The binder covers a mostly helical surface of an Hpt domain-containing protein from Shewanella, where hydrophobic side chains lie among polar and acidic ones. All structures here are computed, and every verdict on binding comes from those models rather than from measurement.

Target sequence: MTSPQDATPGIDIDQALARVGGNRALLHAVLGTFHESYQGLNERLHRLAEADDWESLRVLCHTLKGSSANVGAMRLSHSAGEVESQIKKGYLPVPAVLLHECLAAWDELSPTVAKLLASTEQQETYCVTATELVLRLAKLLTLIDTDLAAADSEFLALRQAQVPEKFQSDFSLFIKQFDAFDMPGAKVSLNRMLGRTSDE

Starting minibinder, 88 residues: SSDDEERMQRLLDALVEAVDNVEKEGVEPVARAIVRFKSELKGMTVASGSIRRVISRLESKASRQSNMIVVYRLKREIRVLREVLASQ

Here is the predicted structure of the unmutated complex.
């Protein structure tokens, strides 16, 4: 396949973006989570096969098949599915060629995801004006109590923003509080940045 | 003090139930249960083993979940509980 977007071996970025509803910050978080979840995958696959631990390998490949498809990594998804299928049918040991294809699919995908994560961080740093920040923080304060999924999406979009100096201390604290799911603290920090003193 | 133990056990039971239902109900009930748990912990000591068992249960759910948005959200909740554990 030859297209201008074939710079991402092992992953269909358009499919991945569609699954997060076009939310690029959420895609970044999802890809980061995927990459973290499967660090050392080749060592895990190798170790399970060497130990003849076919049930653990089956479970890993079942989940890997789905999670890879979820992020648009169809070569890895297909190869994990083939390993799972062999084990489910009782064809043991799993043929080395199928294991090697799964390892190769990960070797192709892993550096692509790492590059996307690094590139996205560099490209998505934005400077926000005080006026824009206040509007978005007010929206976020409302969402925390009414729609936590939307609050998460808005938070991810703001997480990488460069904010005016007068907000930097409170914004940094807010990021830490939201990341730790300290919503009472997060709301205090939001109110402080919005010029509201909720002293109760 | 047996009232405190009973209340803490009810909070832990509610949290476990939310974790067990994550496929049906999503992560938001888990998040709410953890907020409730944290708010009731102020001034109390809870056995670290109970928190570790909840973390292990969440890790097991995350490791078997193929929806990576759900995995991302579950890992955030695990991080919250690990911070509670570190403060014990």
């Amino acid at each position: 396949m030859t297209s201008p977007q074939d710079a991402t071996p092992g992953i269909d970025i358009d499919q991945a973006l569609a699954r997060v509803g076009g939310n690029r910050a959420l895609l970044h978080a999802v890809l980061g989570t995927f990459h973290e979840s499967y660090q050392g995958l080749n060592e895990r696959l190798h170790r399970l096969a060497e130990a003849d631990d076919w049930e653990s390998l089956r479970v890993l490949c079942h989940t890997l098949k789905g999670s890879s498809a979820n992020v648009g990594a169809m070569r890895l998804s297909h190869s994990a599915g083939e390993v799972e299928s062999q084990i489910k049918k009782g064809y043991l040991p799993v043929p080395a060629v199928l294991l090697h294809e799964c390892l190769a699919a990960w070797d192709e995908l892993s550096p692509t995801v790492a590059k996307l994560l690094a590139s996205t961080e560099q490209q998505e740093t934005y400077c926000v004006t005080a006026t824009e920040l206040v509007l978005r923080l007010a929206k976020l304060l409302t969402l925390i109590d009414t729609d936590l999924a939307a609050a998460d999406s808005e938070f991810l979009a703001l997480r990488q923003a460069q904010v005016p100096e007068k907000f930097q201390s409170d914004f940094s604290l807010f990021i830490k509080q939201f990341d730790a799911f300290d919503m009472p603290g997060a709301k205090v920090s939001l109110n402080r940045m919005l010029g509201r003193t909720s002293d109760e | 003090s047996s009232d405190d133990e009973e209340r803490m056990q009810r909070l832990l039971d509610a949290l476990v139930e939310a974790v067990d239902n994550v496929e049906k109900e999503g992560v938001e009930p888990v998040a709410r249960a953890i907020v409730r748990f944290k708010s009731e912990l102020k001034g109390m000591t809870v056995a670290s083993g109970s928190i570790r068992r909840v973390i292990s249960r969440l890790e097991s759910k995350a490791s078997r979940q193929s929806n990576m948005i759900v995995v991302y959200r579950l890992k955030r909740e695990i991080r919250v509980l690990r911070e509670v554990l570190a403060s014990q």

Problem: How is the K75G variant predicted to fare against the target, compared with the starting design?

Solution: About equally, so the start remains the running best. On binder helix 4, lysine hydrogen-bonds to target S37, whereas glycine only grazes target T33, and the pose shifts. That hydrogen bond seems dispensable.

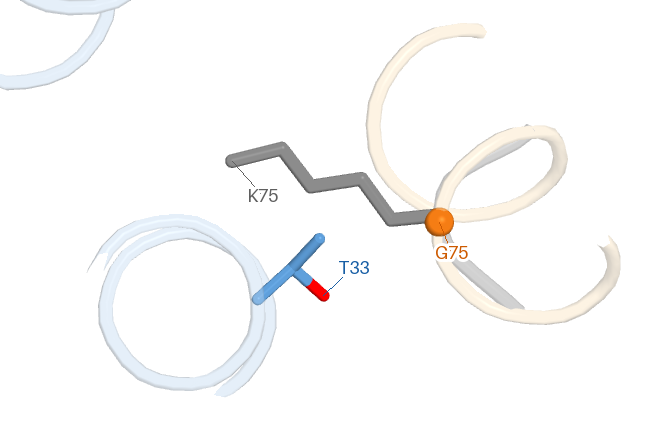
K75G near target T33, with the old binder laid onto the new pose, the old residue gray, the new orange and the target blue. Here and below, any dashes link polar atoms that lie close in one sampled model; the description keeps to bonds found in a majority of the models.

Problem: Consider Y72R. Does it raise, lower or preserve predicted binding?

Solution: It lowers it sharply. The helix 4 tyrosine rests against target A29, T33 and L156, while the arginine variant cannot be placed reliably. This largely nonpolar patch probably suits a ring better than a flexible, charged chain.

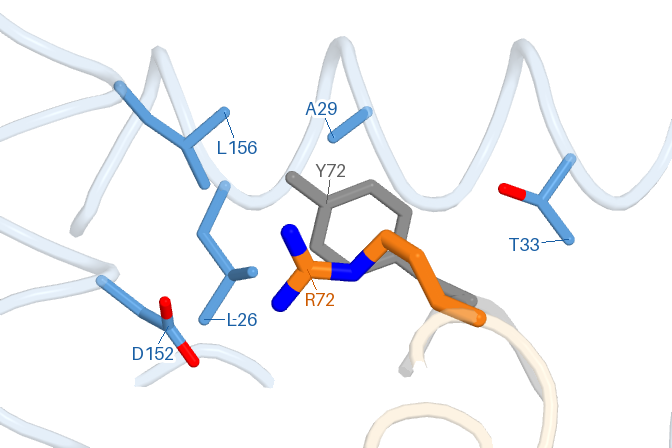
Y72R laid onto the earlier pose, with target L26, A29, T33, D152 and L156.

Problem: Would A47S tighten or loosen the modelled grip?

Solution: Tighten it, and this variant becomes the running best. Neither side chain at this loop position keeps contact with the target. Elsewhere, binder V35 gains target L148 and D152, and binder K38 reaches target F181 as binder V80 leaves it. The contacts do not explain how the swap acts.

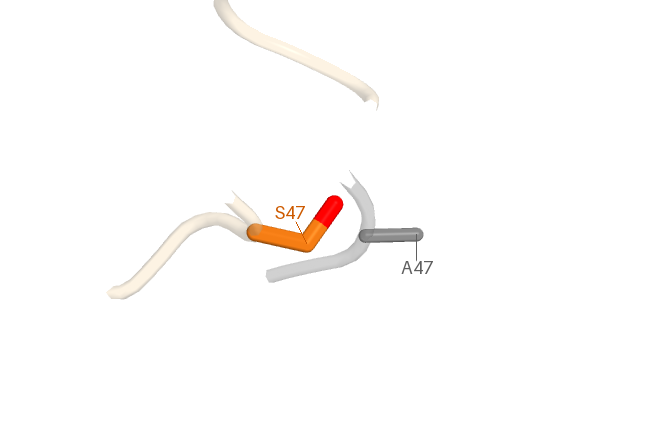
A47S, with no target residue near enough to draw.

Problem: Would M68Q help or hurt the predicted interaction?

Solution: Neither, really, so methionine stays. From helix 4 it nestles among target V30, T33, F34, S67, N70 and V71. Glutamine keeps most of these and the backbone hydrogen bond to N70. Its added hydrogen bond to S67 may offset the lost packing.

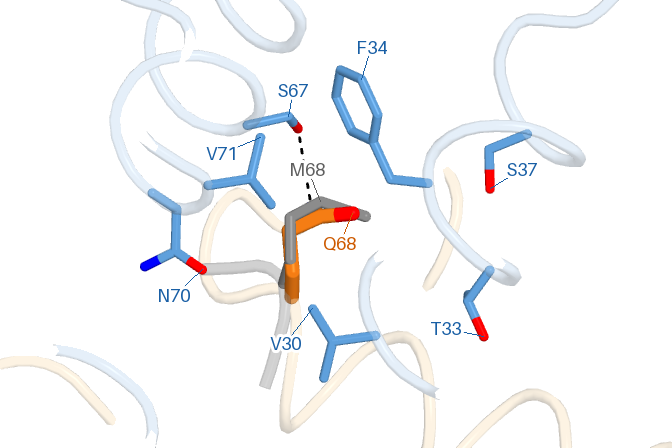
M68Q among target V30, T33, F34, S67, N70 and V71.

Problem: Is V35L predicted to strengthen or weaken binding?

Solution: Neither, and valine stays. On helix 2, valine touches target L148 and D152, while leucine touches target L148 and F181. Either hydrophobic side chain appears to serve.

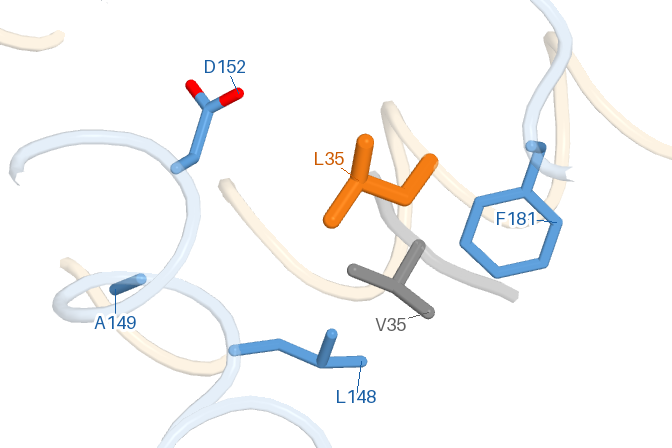
V35L beside target L148, A149, D152 and F181.

Problem: Tell me if K75F compromises predicted binding.

Solution: Yes, severely. Phenylalanine trades the hydrogen bond to target S37 for contact with target T33. The pose shifts, and binder S39 and K42 lose target F181. Since glycine is tolerated here, the bulky ring is a likelier cause than the missing bond.

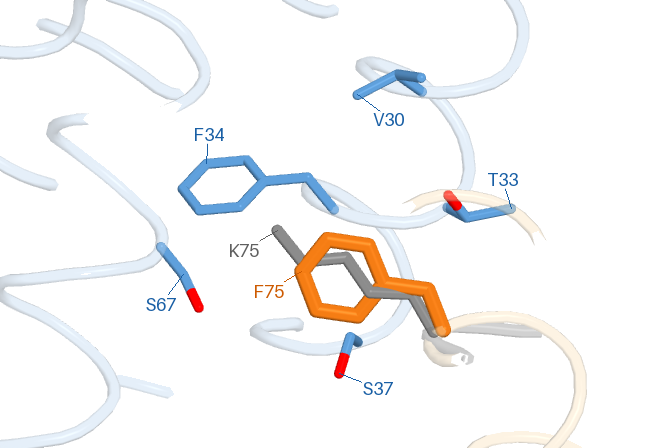
K75F near target T33, F34 and S37, with the old binder laid onto the new pose.

Problem: How is R73A expected to fare against the running best?

Solution: Worse. This helix 4 arginine forms a salt bridge with target D152 and lies against target L156. Alanine holds no lasting contact, presumably because it is too short to reach.

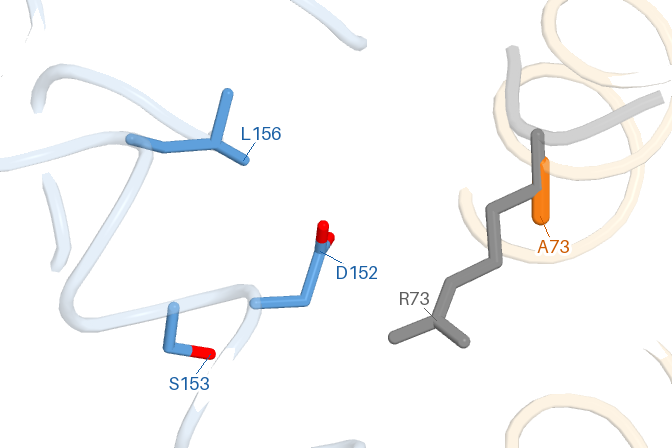
R73A facing target D152, S153 and L156.

Problem: Consider A31Y. Does computed binding rise, fall or hold?

Solution: It rises, and A31Y joins A47S in the running best. Alanine on helix 2 merely brushes target S153. Tyrosine reaches target L148, A149, D152 and F181, and hydrogen-bonds to D152. Its ring plausibly fills spare room while its hydroxyl pairs with the acid. Binder E28 also gains a hydrogen bond to the backbone of target L148.

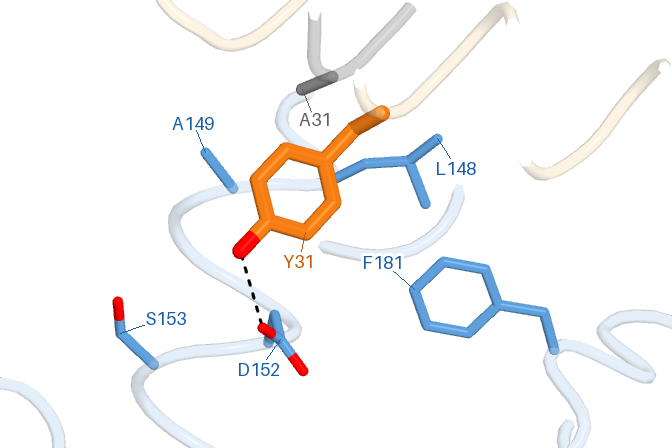
A31Y with target L148, A149, D152, S153 and F181.

Problem: Would E77H tighten or loosen the predicted grip?

Solution: Tighten it, so the swap is carried forward. Glutamate on helix 4 has no stable target contact, and histidine only skims target F181. The benefit may be indirect: binder R76 gains a salt bridge with target D152 and contact with F181, while binder V80 meets target A180.

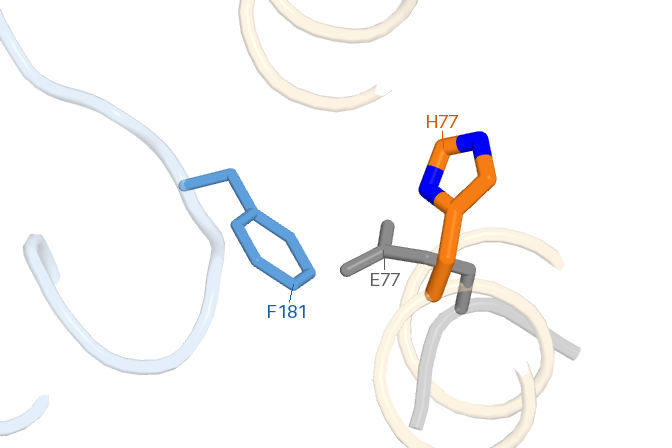
E77H beside target F181.

Problem: Would I69V help or hurt the modelled interaction?

Solution: Neither, and isoleucine stays. Both side chains on helix 4 make only glancing contact with target V20, L26, V30 and N70, so trimming a carbon probably costs little.

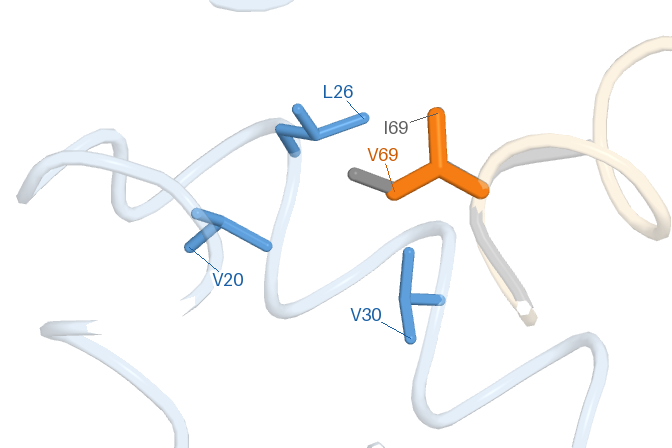
I69V near target V20, L26 and V30.

Problem: Is M68E predicted to strengthen or weaken binding?

Solution: Weaken it. Glutamate keeps target V30, F34 and S67 and hydrogen-bonds to S67, but loses methionine's contacts with target T33, N70 and V71, including the backbone hydrogen bond. Similarly shaped glutamine is tolerated, which suggests a penalty for burying charge.

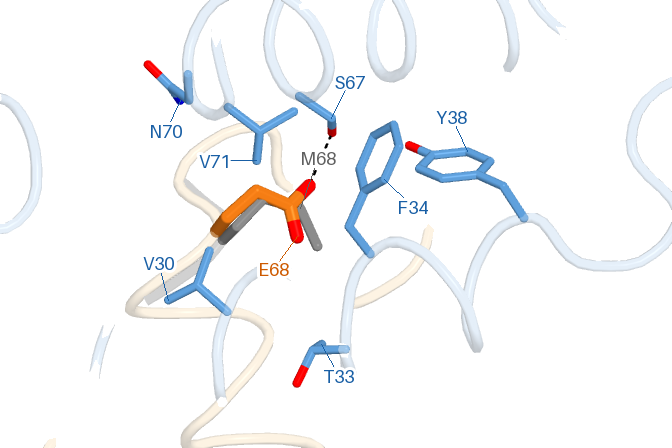
M68E among target V30, T33, F34, S67, N70 and V71.

Problem: Tell me if S66T compromises binding in the model.

Solution: No, predicted binding is about unchanged, and serine stays. This loop serine touches target G66 and hydrogen-bonds to the backbone of target T63. Threonine sits against both without the bond, apparently an even trade.

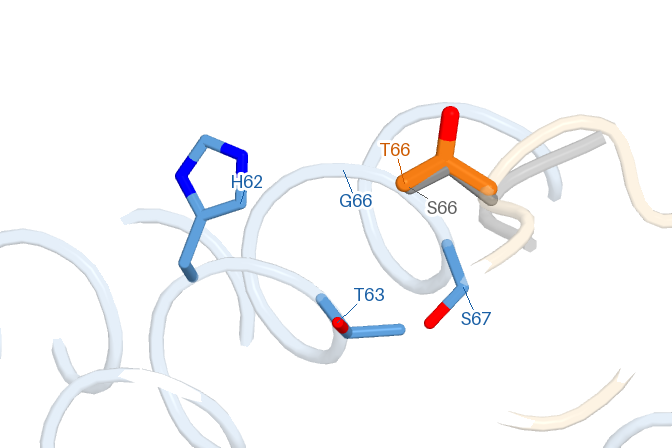
S66T beside target H62, T63, G66 and S67.

Problem: How is V35T predicted to compare with the running best?

Solution: It fares worse. Valine now contacts target L148, F181 and M183, of which threonine keeps only M183. Binder Y31 also loses F181. Threonine is close to valine in size, so its hydroxyl is probably a poor match for this oily patch.

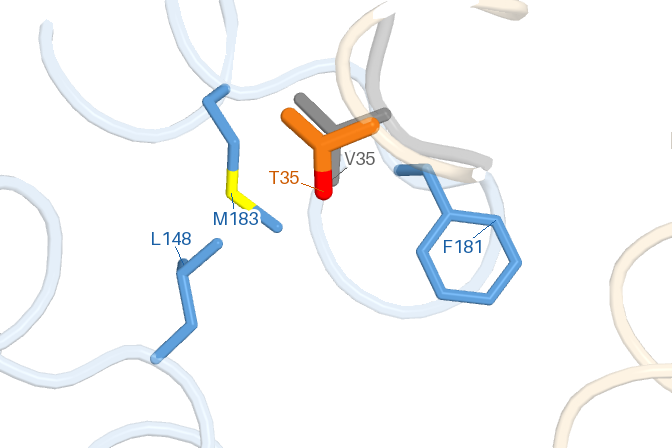
V35T with target L148, F181 and M183.

Problem: Consider I34Y. Does it raise, lower or preserve expected binding?

Solution: It lowers it greatly. Both side chains reach target F181 from helix 2, though with tyrosine, binder V80 loses its own contact there. Crowding is possible, but the contacts do not account for so large a drop.

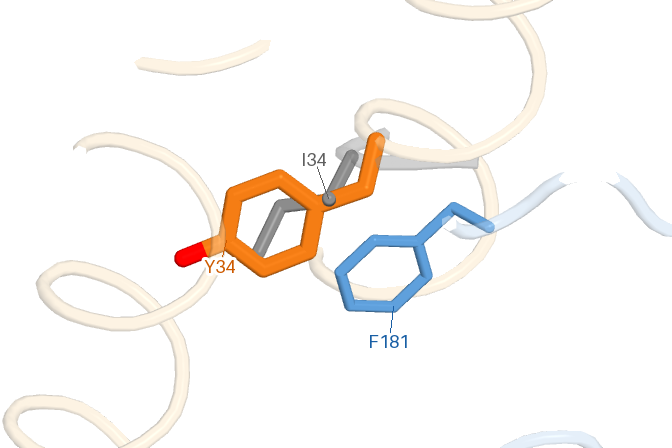
I34Y next to target F181.

Problem: Would R32L tighten or loosen the computed grip?

Solution: Tighten it, giving a new running best. Both side chains lean on target L148 from helix 2, and leucine may be the better partner for that nonpolar surface. Elsewhere, binder Y31 gains target A149 and binder K38 hydrogen-bonds to the backbone of target A180, although binder R73 loses its salt bridge to target D152.

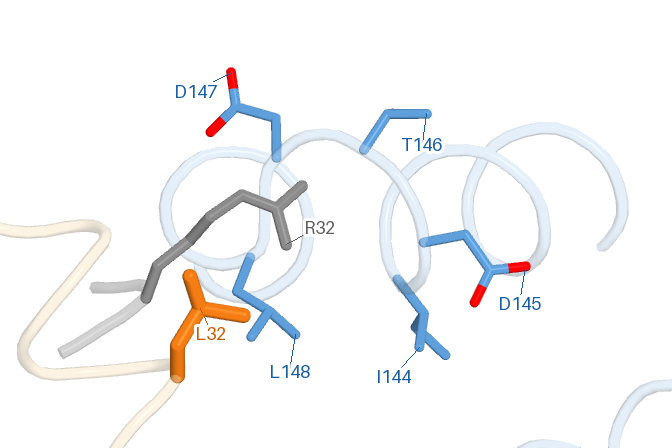
R32L beside target T146, D147 and L148.

The best design overall carries A31Y, R32L, A47S and E77H. Its interface is modelled with confidence, and it is predicted to bind far better than the start.

Final sequence: SSDDEERMQRLLDALVEAVDNVEKEGVEPVYLAIVRFKSELKGMTVSSGSIRRVISRLESKASRQSNMIVVYRLKRHIRVLREVLASQ

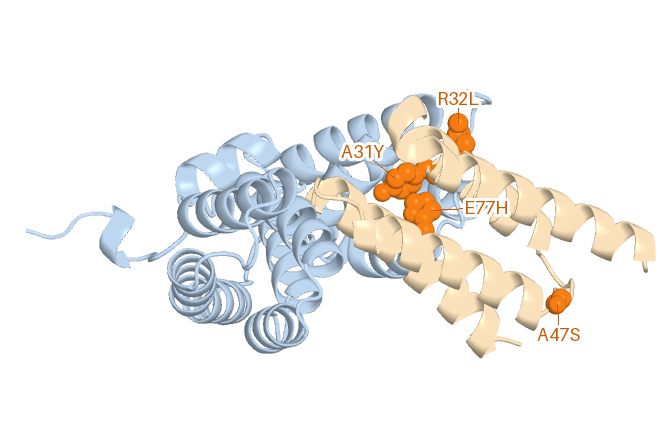
The final complex, with the target pale blue, the binder pale orange and the swapped side chains as orange spheres.

The predictions favor an interface carried by binder helices 2 and 4. On helix 2, they favor tyrosine at 31, spanning target L148 and F181 while hydrogen-bonding to target D152. Beside it belong aliphatic side chains: leucine at binder position 32, isoleucine at 34, and valine or leucine at 35.

On helix 4, they favor uncharged methionine or glutamine at 68 against target F34 and V71, tyrosine at 72 across target A29, T33 and L156, and long arginine at 73. Binder R76 supplies a salt bridge to target D152, though no swap tests it. Histidine at binder position 77 and serine at loop position 47 are also favored, for less clear reasons.

The binder swaps to avoid, by these predictions, are those that put charge at 68 or 72, a polar side chain at 35, a very short one at 73, or a bulky aromatic ring at 34 or 75.